# Reworking the interface of a thymidylate synthase minibinder

The starting design is a helical, 92-residue minibinder that lays its N-terminal loop and several helices against a bacterial thymidylate synthase. All structures and binding outcomes here come from computation, not measurement.

Target sequence: MVPAEVGHQPPHSKVGDGGVGVRLFEGETANEAWSKAATAFLVEGEAQGQASRAGSTCEILHAVLSIRNPLERWVLAREPAINPAFAIAETAWILAGRDDSALPNHWYPGLPSYTGPGERYHGAYGHRLRRRFGLDQLERAYLALRSNPDSRQVVLQIWDADLDMPDEEGRPASQDVPCNVLCMLKVRNGKLQWTQVMRSNDLFHGIPYNLVQFTTLQEVIAGWLGLEVGVYDHLSDSLHVYESDLAKARKFDEQLKIAPNTDSLRLSKAESDETFALLVARLDAMTKEHLTERRMREIVDEGDLPEAFQNVLRIAAADSARRRMWMRLSKEVALGCTNAALLQAWGRWVSRTGTR

Starting binder: MLNTESPKFKEAAEFMAKSDEEIIELLKKHLPKIRKLAEKMFEEGDPLASYLLEQLADYVEDGEYEEALKLILNLYKEEPYIVAKIIDVIKE

Computed backbone of the complex, before any changes:
Amino acid sequence: MVPAEVGHQPPHSKVGDGGVGVRLFEGETANEAWSKAATAFLVEGEAQGQASRAGSTCEILHAVLSIRNPLERWVLAREPAINPAFAIAETAWILAGRDDSALPNHWYPGLPSYTGPGERYHGAYGHRLRRRFGLDQLERAYLALRSNPDSRQVVLQIWDADLDMPDEEGRPASQDVPCNVLCMLKVRNGKLQWTQVMRSNDLFHGIPYNLVQFTTLQEVIAGWLGLEVGVYDHLSDSLHVYESDLAKARKFDEQLKIAPNTDSLRLSKAESDETFALLVARLDAMTKEHLTERRMREIVDEGDLPEAFQNVLRIAAADSARRRMWMRLSKEVALGCTNAALLQAWGRWVSRTGTR
Amino acid sequence: MLNTESPKFKEAAEFMAKSDEEIIELLKKHLPKIRKLAEKMFEEGDPLASYLLEQLADYVEDGEYEEALKLILNLYKEEPYIVAKIIDVIKE
Repeated sequence: MVPAEVGHQPPHSKVGDGGVGVRLFEGETANEAWSKAATAFLVEGEAQGQASRAGSTCEILHAVLSIRNPLERWVLAREPAINPAFAIAETAWILAGRDDSALPNHWYPGLPSYTGPGERYHGAYGHRLRRRFGLDQLERAYLALRSNPDSRQVVLQIWDADLDMPDEEGRPASQDVPCNVLCMLKVRNGKLQWTQVMRSNDLFHGIPYNLVQFTTLQEVIAGWLGLEVGVYDHLSDSLHVYESDLAKARKFDEQLKIAPNTDSLRLSKAESDETFALLVARLDAMTKEHLTERRMREIVDEGDLPEAFQNVLRIAAADSARRRMWMRLSKEVALGCTNAALLQAWGRWVSRTGTR
Repeated sequence: MLNTESPKFKEAAEFMAKSDEEIIELLKKHLPKIRKLAEKMFEEGDPLASYLLEQLADYVEDGEYEEALKLILNLYKEEPYIVAKIIDVIKE
């Protein structure tokens, strides 16, 4: 049998008995943990099926992906490849505490079709984390853990029952009800430990981007606190996969060798705030309708970003140029990136679109 | 933040569950609408979507059905809004 390819169907096995206890998928890297979860859906038949009226999904309840080295955050084995530029842009947008649609829509123009039209996103994680509850929870987490590293009480709230709960008829509150519920942080043995809690998670379309988002928050806050990055645990209360993703899509490349992440996003609080303000401003500048190639090159080349942040800027710029059909500029900008993991993610992303 | 629970995503998923033959026949039948959609996407400032839709239409028109199916599958996975727009124009 050839490797799992588009169109391969699993054998006639029943969905596994995942209804008792927690299902754990451990890995050294995000890619490894994700791949183990994908194997459970594709090979082992352990997923509990749950039909929907618009289509069928397979589901594992109470799933945990545990990542020992979350600095290796990229799920690269997924086929087709993930969009690293959108992951970067959305993560920066989250850290900025924003809810506007203009920034994320630039790197994913289809987002309003699925998450709702308008100029603001109802479930914007960054806005929930930094604005919605009258408290900048990222700032407060930093101050609290700096003062009392042993605290067990640092919980970052995203879900808001007043806004997000279905109504009395079970109808959704919005087209953009957040899948994230909360984050829990602990400092132990000089490392920042992170638990992410999701009410619902699509293995193919959601998790790879969530891992980038929240392992990046973990790394950034670890930098603010002068800590190493600990374990990242991703709790998905409903982990599921659409039947079409199982049947027709390439599932994942089991033999892919993952290039290492050679960058650090850890900076002191003051340096981090300044650096992200610059990064976000440059991302905003890329979204302008009448941008020229010269202007984009100027944005990329302005300097004053640490190398790790220059690398993520280059990938976001490469995709922005690609979406504008500036193919030569896109290639030139991407090739300046020195992070092997980002270059691998980018190469896989662009090879899936355009030419055969 | 992609909402895979949305009705639009579910509709795209159902379309992709059709047999390869059914997908190709629908694309062939509605080729002019797909090309008009490509023009609309260009006018709306999405030249990449426009290019990919024209490429899809070209593959179908030229009988390169394996390439057409690969392209629409890739669109579904990463740019599913394009598939949703194809579905919308097919239903008109």

The binder's N-terminal loop and helix 1 run past target Y114, H205 and Y242, with helix 5 also meeting that tyrosine at 114. Helix 3 rests against target R323, R324 and M325. In helix 4, binder K77 and E78 form salt bridges with target D245 and R78, respectively. Each step below modifies the running best and is compared with it.

## Step 1: F to S at position 9, Y to Q at position 59

Binder F9 nestles among target Y114, H205 and Y242, while binder Y59 only grazes target R356. The replacements are predicted to weaken binding and are dropped.

No reliable pose emerges for this variant. Losing the well-surrounded phenyl ring is the likelier cause, though neither replacement is tested alone.

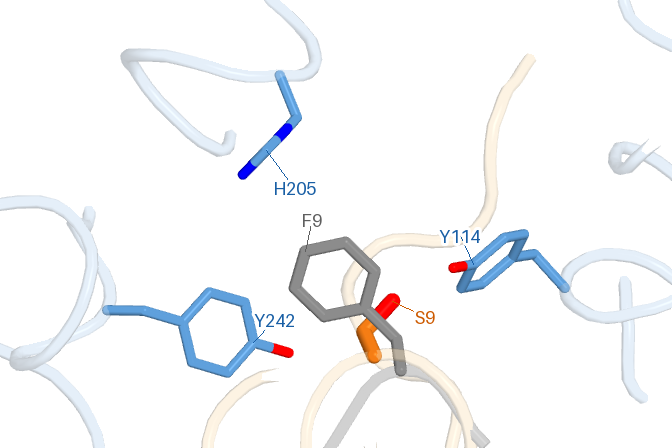
F to S at position 9 near target Y114, H205 and Y242, with the old side chain gray, the new one orange and target residues blue. In every panel, a dashed line is a polar contact in that particular model; some don't hold up in repeat predictions, and the text doesn't count them.

## Step 2: K to F at position 77

Besides its salt bridge with target D245, binder K77 leans on target P80. Predicted affinity is far higher with phenylalanine, and this becomes the running best.

The ring contacts target R78, P80, F204, H205 and D245. Despite the nearby charges, this site apparently gains more from a broad nonpolar surface than from an ion pair.

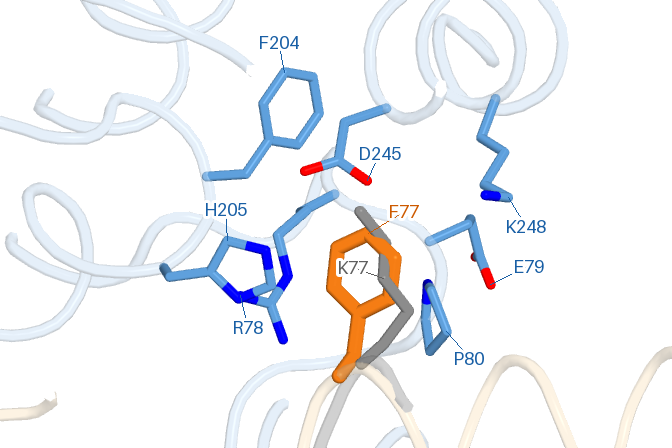
K to F at position 77 among target R78, P80, F204, H205 and D245.

## Step 3: L to F at position 2, L to K at 73, N to E at 74, Y to F at 76

Binder L2 lies against target Y108 and Y114. In helix 4, L73 skims target P80 and K248, N74 touches target P80 and hydrogen-bonds to the target's R352 backbone, and Y76 meets target H205 and D245. Computed binding goes down sharply, so nothing is kept.

Binder F2 finds no stable partner, and neighboring M1 loses contact with target E90, W93 and P104. Binder K73 reaches target K248, but E74 lacks the backbone hydrogen bond and F76 retains only target H205. A dislodged N-terminus, the helix 4 losses, or both could be responsible.

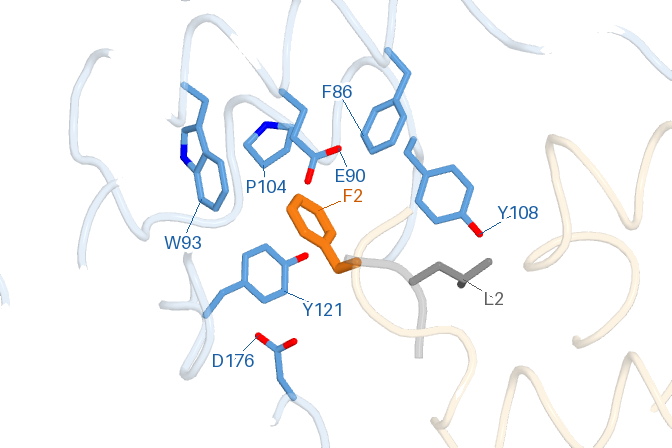
L to F at position 2, shown with target E90, W93, P104 and Y108.

## Step 4: M to K at position 1, Y to A at position 51

Binder M1 sits among target E90, W93, P104, L111 and Y121, and binder Y51 touches target M325. Predicted affinity is about the same, and the running best stands.

Binder K1 keeps a backbone hydrogen bond to target T115 and pairs with target D176, perhaps offsetting the lost packing. Binder A51 still reaches target M325.

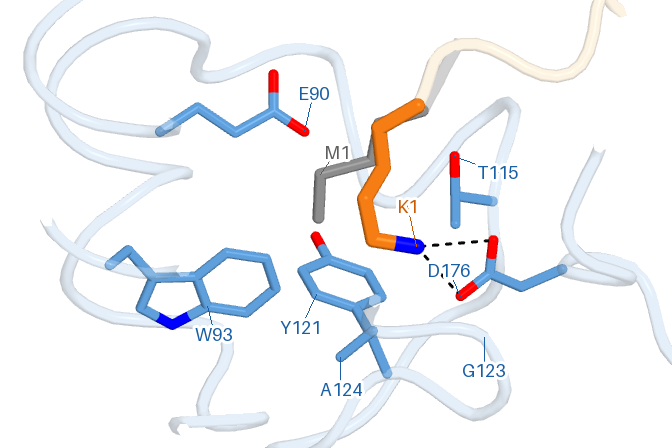
M to K at position 1 beside target E90, W93, T115 and D176.

## Step 5: L to S at position 2, D to Q at 58, L to Y at 71, F to K at 77

Binder L2 contacts target Y108 and Y114, binder F77 occupies the site by target F204, and binder D58 and L71 have no lasting partners. The variant is expected to be a far weaker binder and is discarded.

Its placement on the target is uncertain. Giving up the ring from step 2 probably contributes, but the starting design has a defined pose with lysine there, so the other replacements may add to the damage.

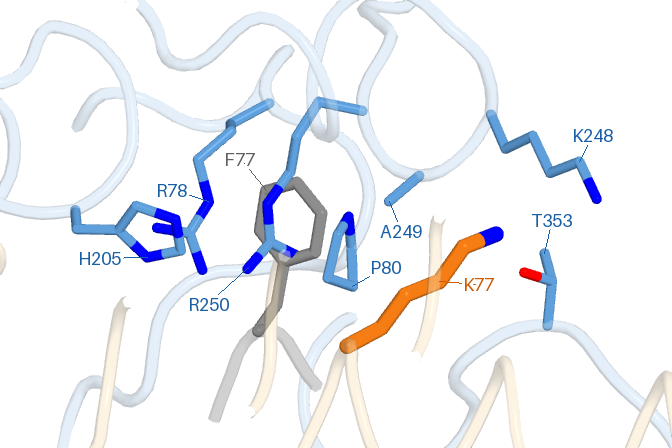
F to K at position 77 near target R78, P80, H205 and K248.

## Step 6: L to F at position 48, E to Q at position 54

In helix 3, binder L48 rests on target R323 and M325, while binder E54 makes no consistent contact. Computed binding is essentially unchanged, and neither replacement is adopted.

Binder F48 touches target R322 and R323, and binder Q54 stays unengaged. This looks like an even trade of one contact for another.

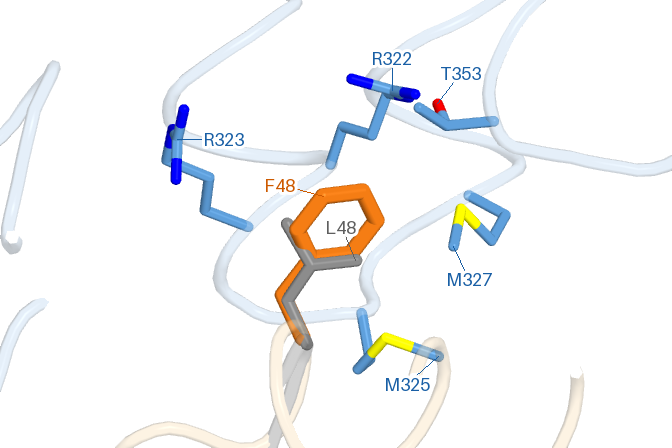
L to F at position 48 alongside target R322, R323 and M325.

## Step 7: Q to K at position 55

Binder Q55, also in helix 3, brushes target T353 and T355. Predicted affinity stays roughly level, leaving the running best in place.

The lysine hydrogen-bonds to the backbone of target T353. Such a bond may gain little because both partners can otherwise bond to water.

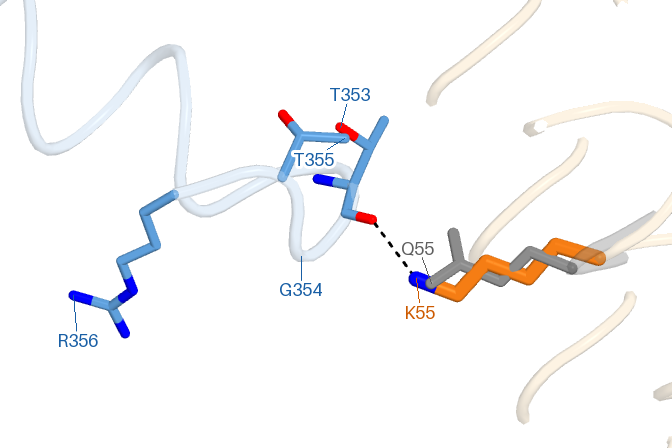
Q to K at position 55 next to target T353, G354, T355 and R356.

## Step 8: E to K at position 67, N to D at 74, F to I at 77, P to L at 80

Binder E67 has no regular partner, N74 meets target P80 and R352, and F77 fills the site by target F204. The binder's own P80, in helix 5, touches target Y108 and Y114. This set is predicted to weaken binding and is set aside.

Binder I77 holds only target P80 and H205, and binder L80 loses target Y108 and a backbone hydrogen bond to target Y114. Binder D74 keeps the same partners, and K67 has none. Isoleucine plausibly underfills the ring's site, although its effect is not isolated.

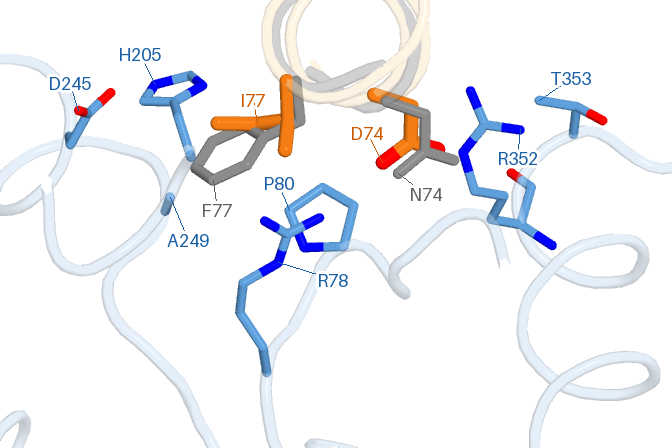
F to I at position 77 and N to D at position 74, with target R78, P80, H205 and R352.

## Step 9: A to L at position 12, N to D at position 74

Binder A12, in helix 1, has no persistent contact, while binder N74 touches target P80 and hydrogen-bonds to the backbone of target R352. Computed binding goes up, and both replacements join the running best.

Binder L12 reaches target Y114, and binder D74 forms a salt bridge with target R352. Added nonpolar contact and charge pairing could each help. The same aspartate appears in step 8, a reminder that a group's outcome is no verdict on each member.

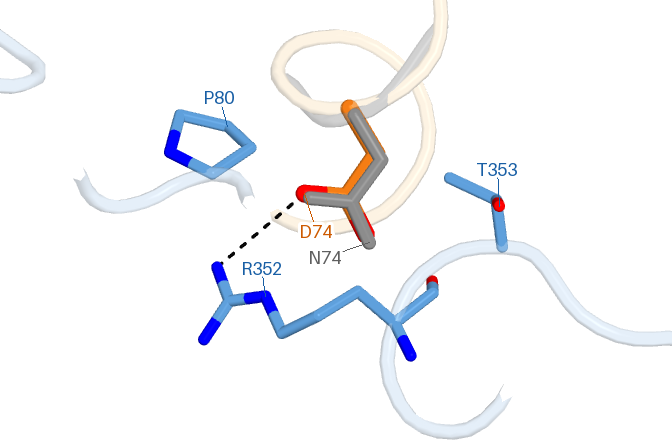
N to D at position 74 beside target P80, R352 and T353.

## Step 10: P to Q at position 47, L to W at position 48

Binder P47 lies on target R324 and M325, and binder L48 on target R323 and M325. Predicted affinity is lower, so the running best is retained.

Binder W48 spreads across target R322, R323, M325 and T355, but binder Q47 hardly reaches the proline's partners. Since step 6 tolerates an aromatic at position 48, losing proline is a reasonable suspect, though tryptophan may simply be too bulky.

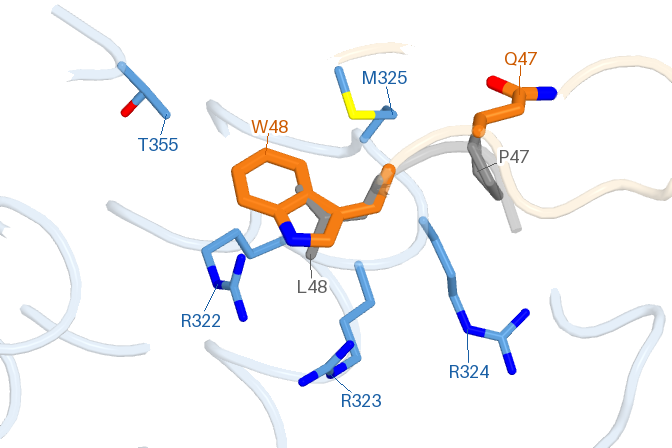
L to W at position 48 and P to Q at position 47 near target R322, R323, R324 and M325.

## Step 11: M to H at position 1, E to S at 14, Q to E at 55, Y to T at 76

In the running best, M1 contacts target E90, E14 grazes target A54, and Q55 has no firm partner. Binder Y76 touches target H205 and hydrogen-bonds to target D245. The result is expected to be a weaker binder and is not carried forward.

Binder H1 gains contacts, including a hydrogen bond to target D176, and little changes at positions 14 and 55. However, binder T76 loses target D245 and only skims target H205, while binder L12 leaves target Y114. Those losses may outweigh the gains.

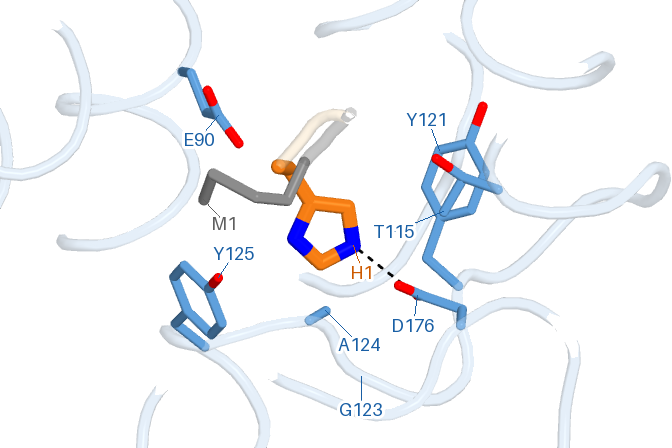
M to H at position 1 among target E90, T115, Y121 and D176.

## Step 12: M to L at position 16, F to Y at position 77

Binder M16 lightly touches target S244 and K248, and binder F77 contacts target R78, P80, F204, H205 and D245. Computed binding goes down, and the pair is dropped.

Binder L16 settles against target K248. Binder Y77 keeps most of the ring contacts, adds target A249 and hydrogen-bonds to target D245. These contacts do not explain the decline, and either replacement could cause it.

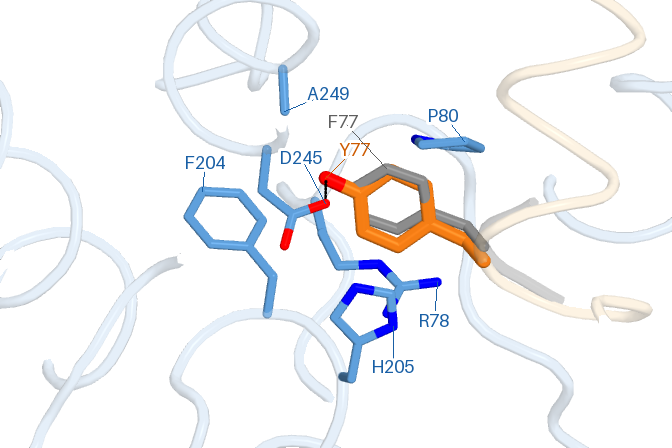
F to Y at position 77 with target F204, H205, D245 and A249.

## Step 13: L to I at position 2, A to S at 13, E to K at 14, P to G at 80

Binder L2 and P80 both contact target Y108 and Y114. Binder A13 sits against target Y242, and binder E14 brushes target A54. The combination is predicted to strengthen binding and becomes the running best.

Binder I2 keeps both tyrosine contacts, while S13 retains target Y242 and adds a hydrogen bond to target S244. Binder K14 has no stable partner, and G80 only just reaches the tyrosines. The new hydrogen bond may help, but no single replacement can be credited.

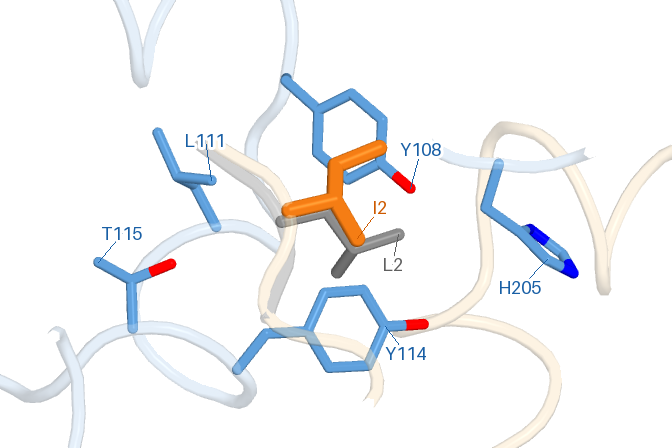
L to I at position 2 near target Y108, L111 and Y114.

## The final design and what the target wants

The overall best comes from step 13 and is expected to be a far stronger binder than the start. It carries I2, L12, S13, K14, D74, F77 and G80.

Final binder: MINTESPKFKELSKFMAKSDEEIIELLKKHLPKIRKLAEKMFEEGDPLASYLLEQLADYVEDGEYEEALKLILDLYFEEGYIVAKIIDVIKE

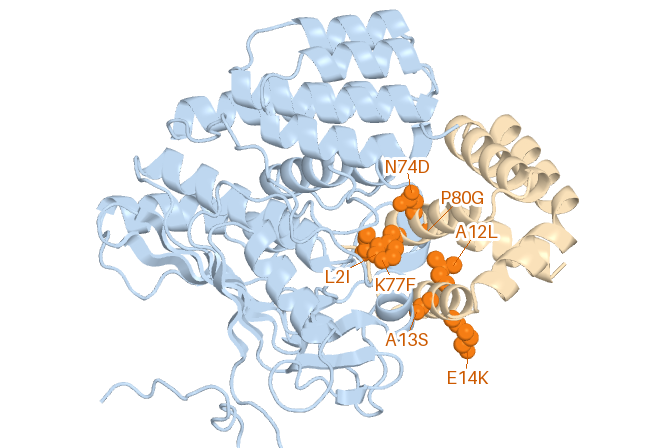
The final complex, with the target pale blue, the binder pale orange and side chains that differ from the start as orange spheres.

The predictions most clearly favor phenylalanine at binder position 77, against target P80, F204 and H205. Lysine is predicted to bind far more weakly there, and variants with isoleucine or tyrosine also fall behind, though each carries other changes.

On the less certain evidence of grouped replacements, the predictions favor nonpolar side chains around target Y114: leucine or isoleucine at binder position 2, phenylalanine at 9 and leucine at 12. They also favor matched polar partners, with binder S13 facing target S244, binder D74 facing target R352 and binder Y76 facing target D245.

Binder positions 1, 51 and 55 appear more forgiving. The predictions argue against shrinking binder F9 or Y76, putting phenylalanine or serine at position 2, and combining glutamine at 47 with tryptophan at 48.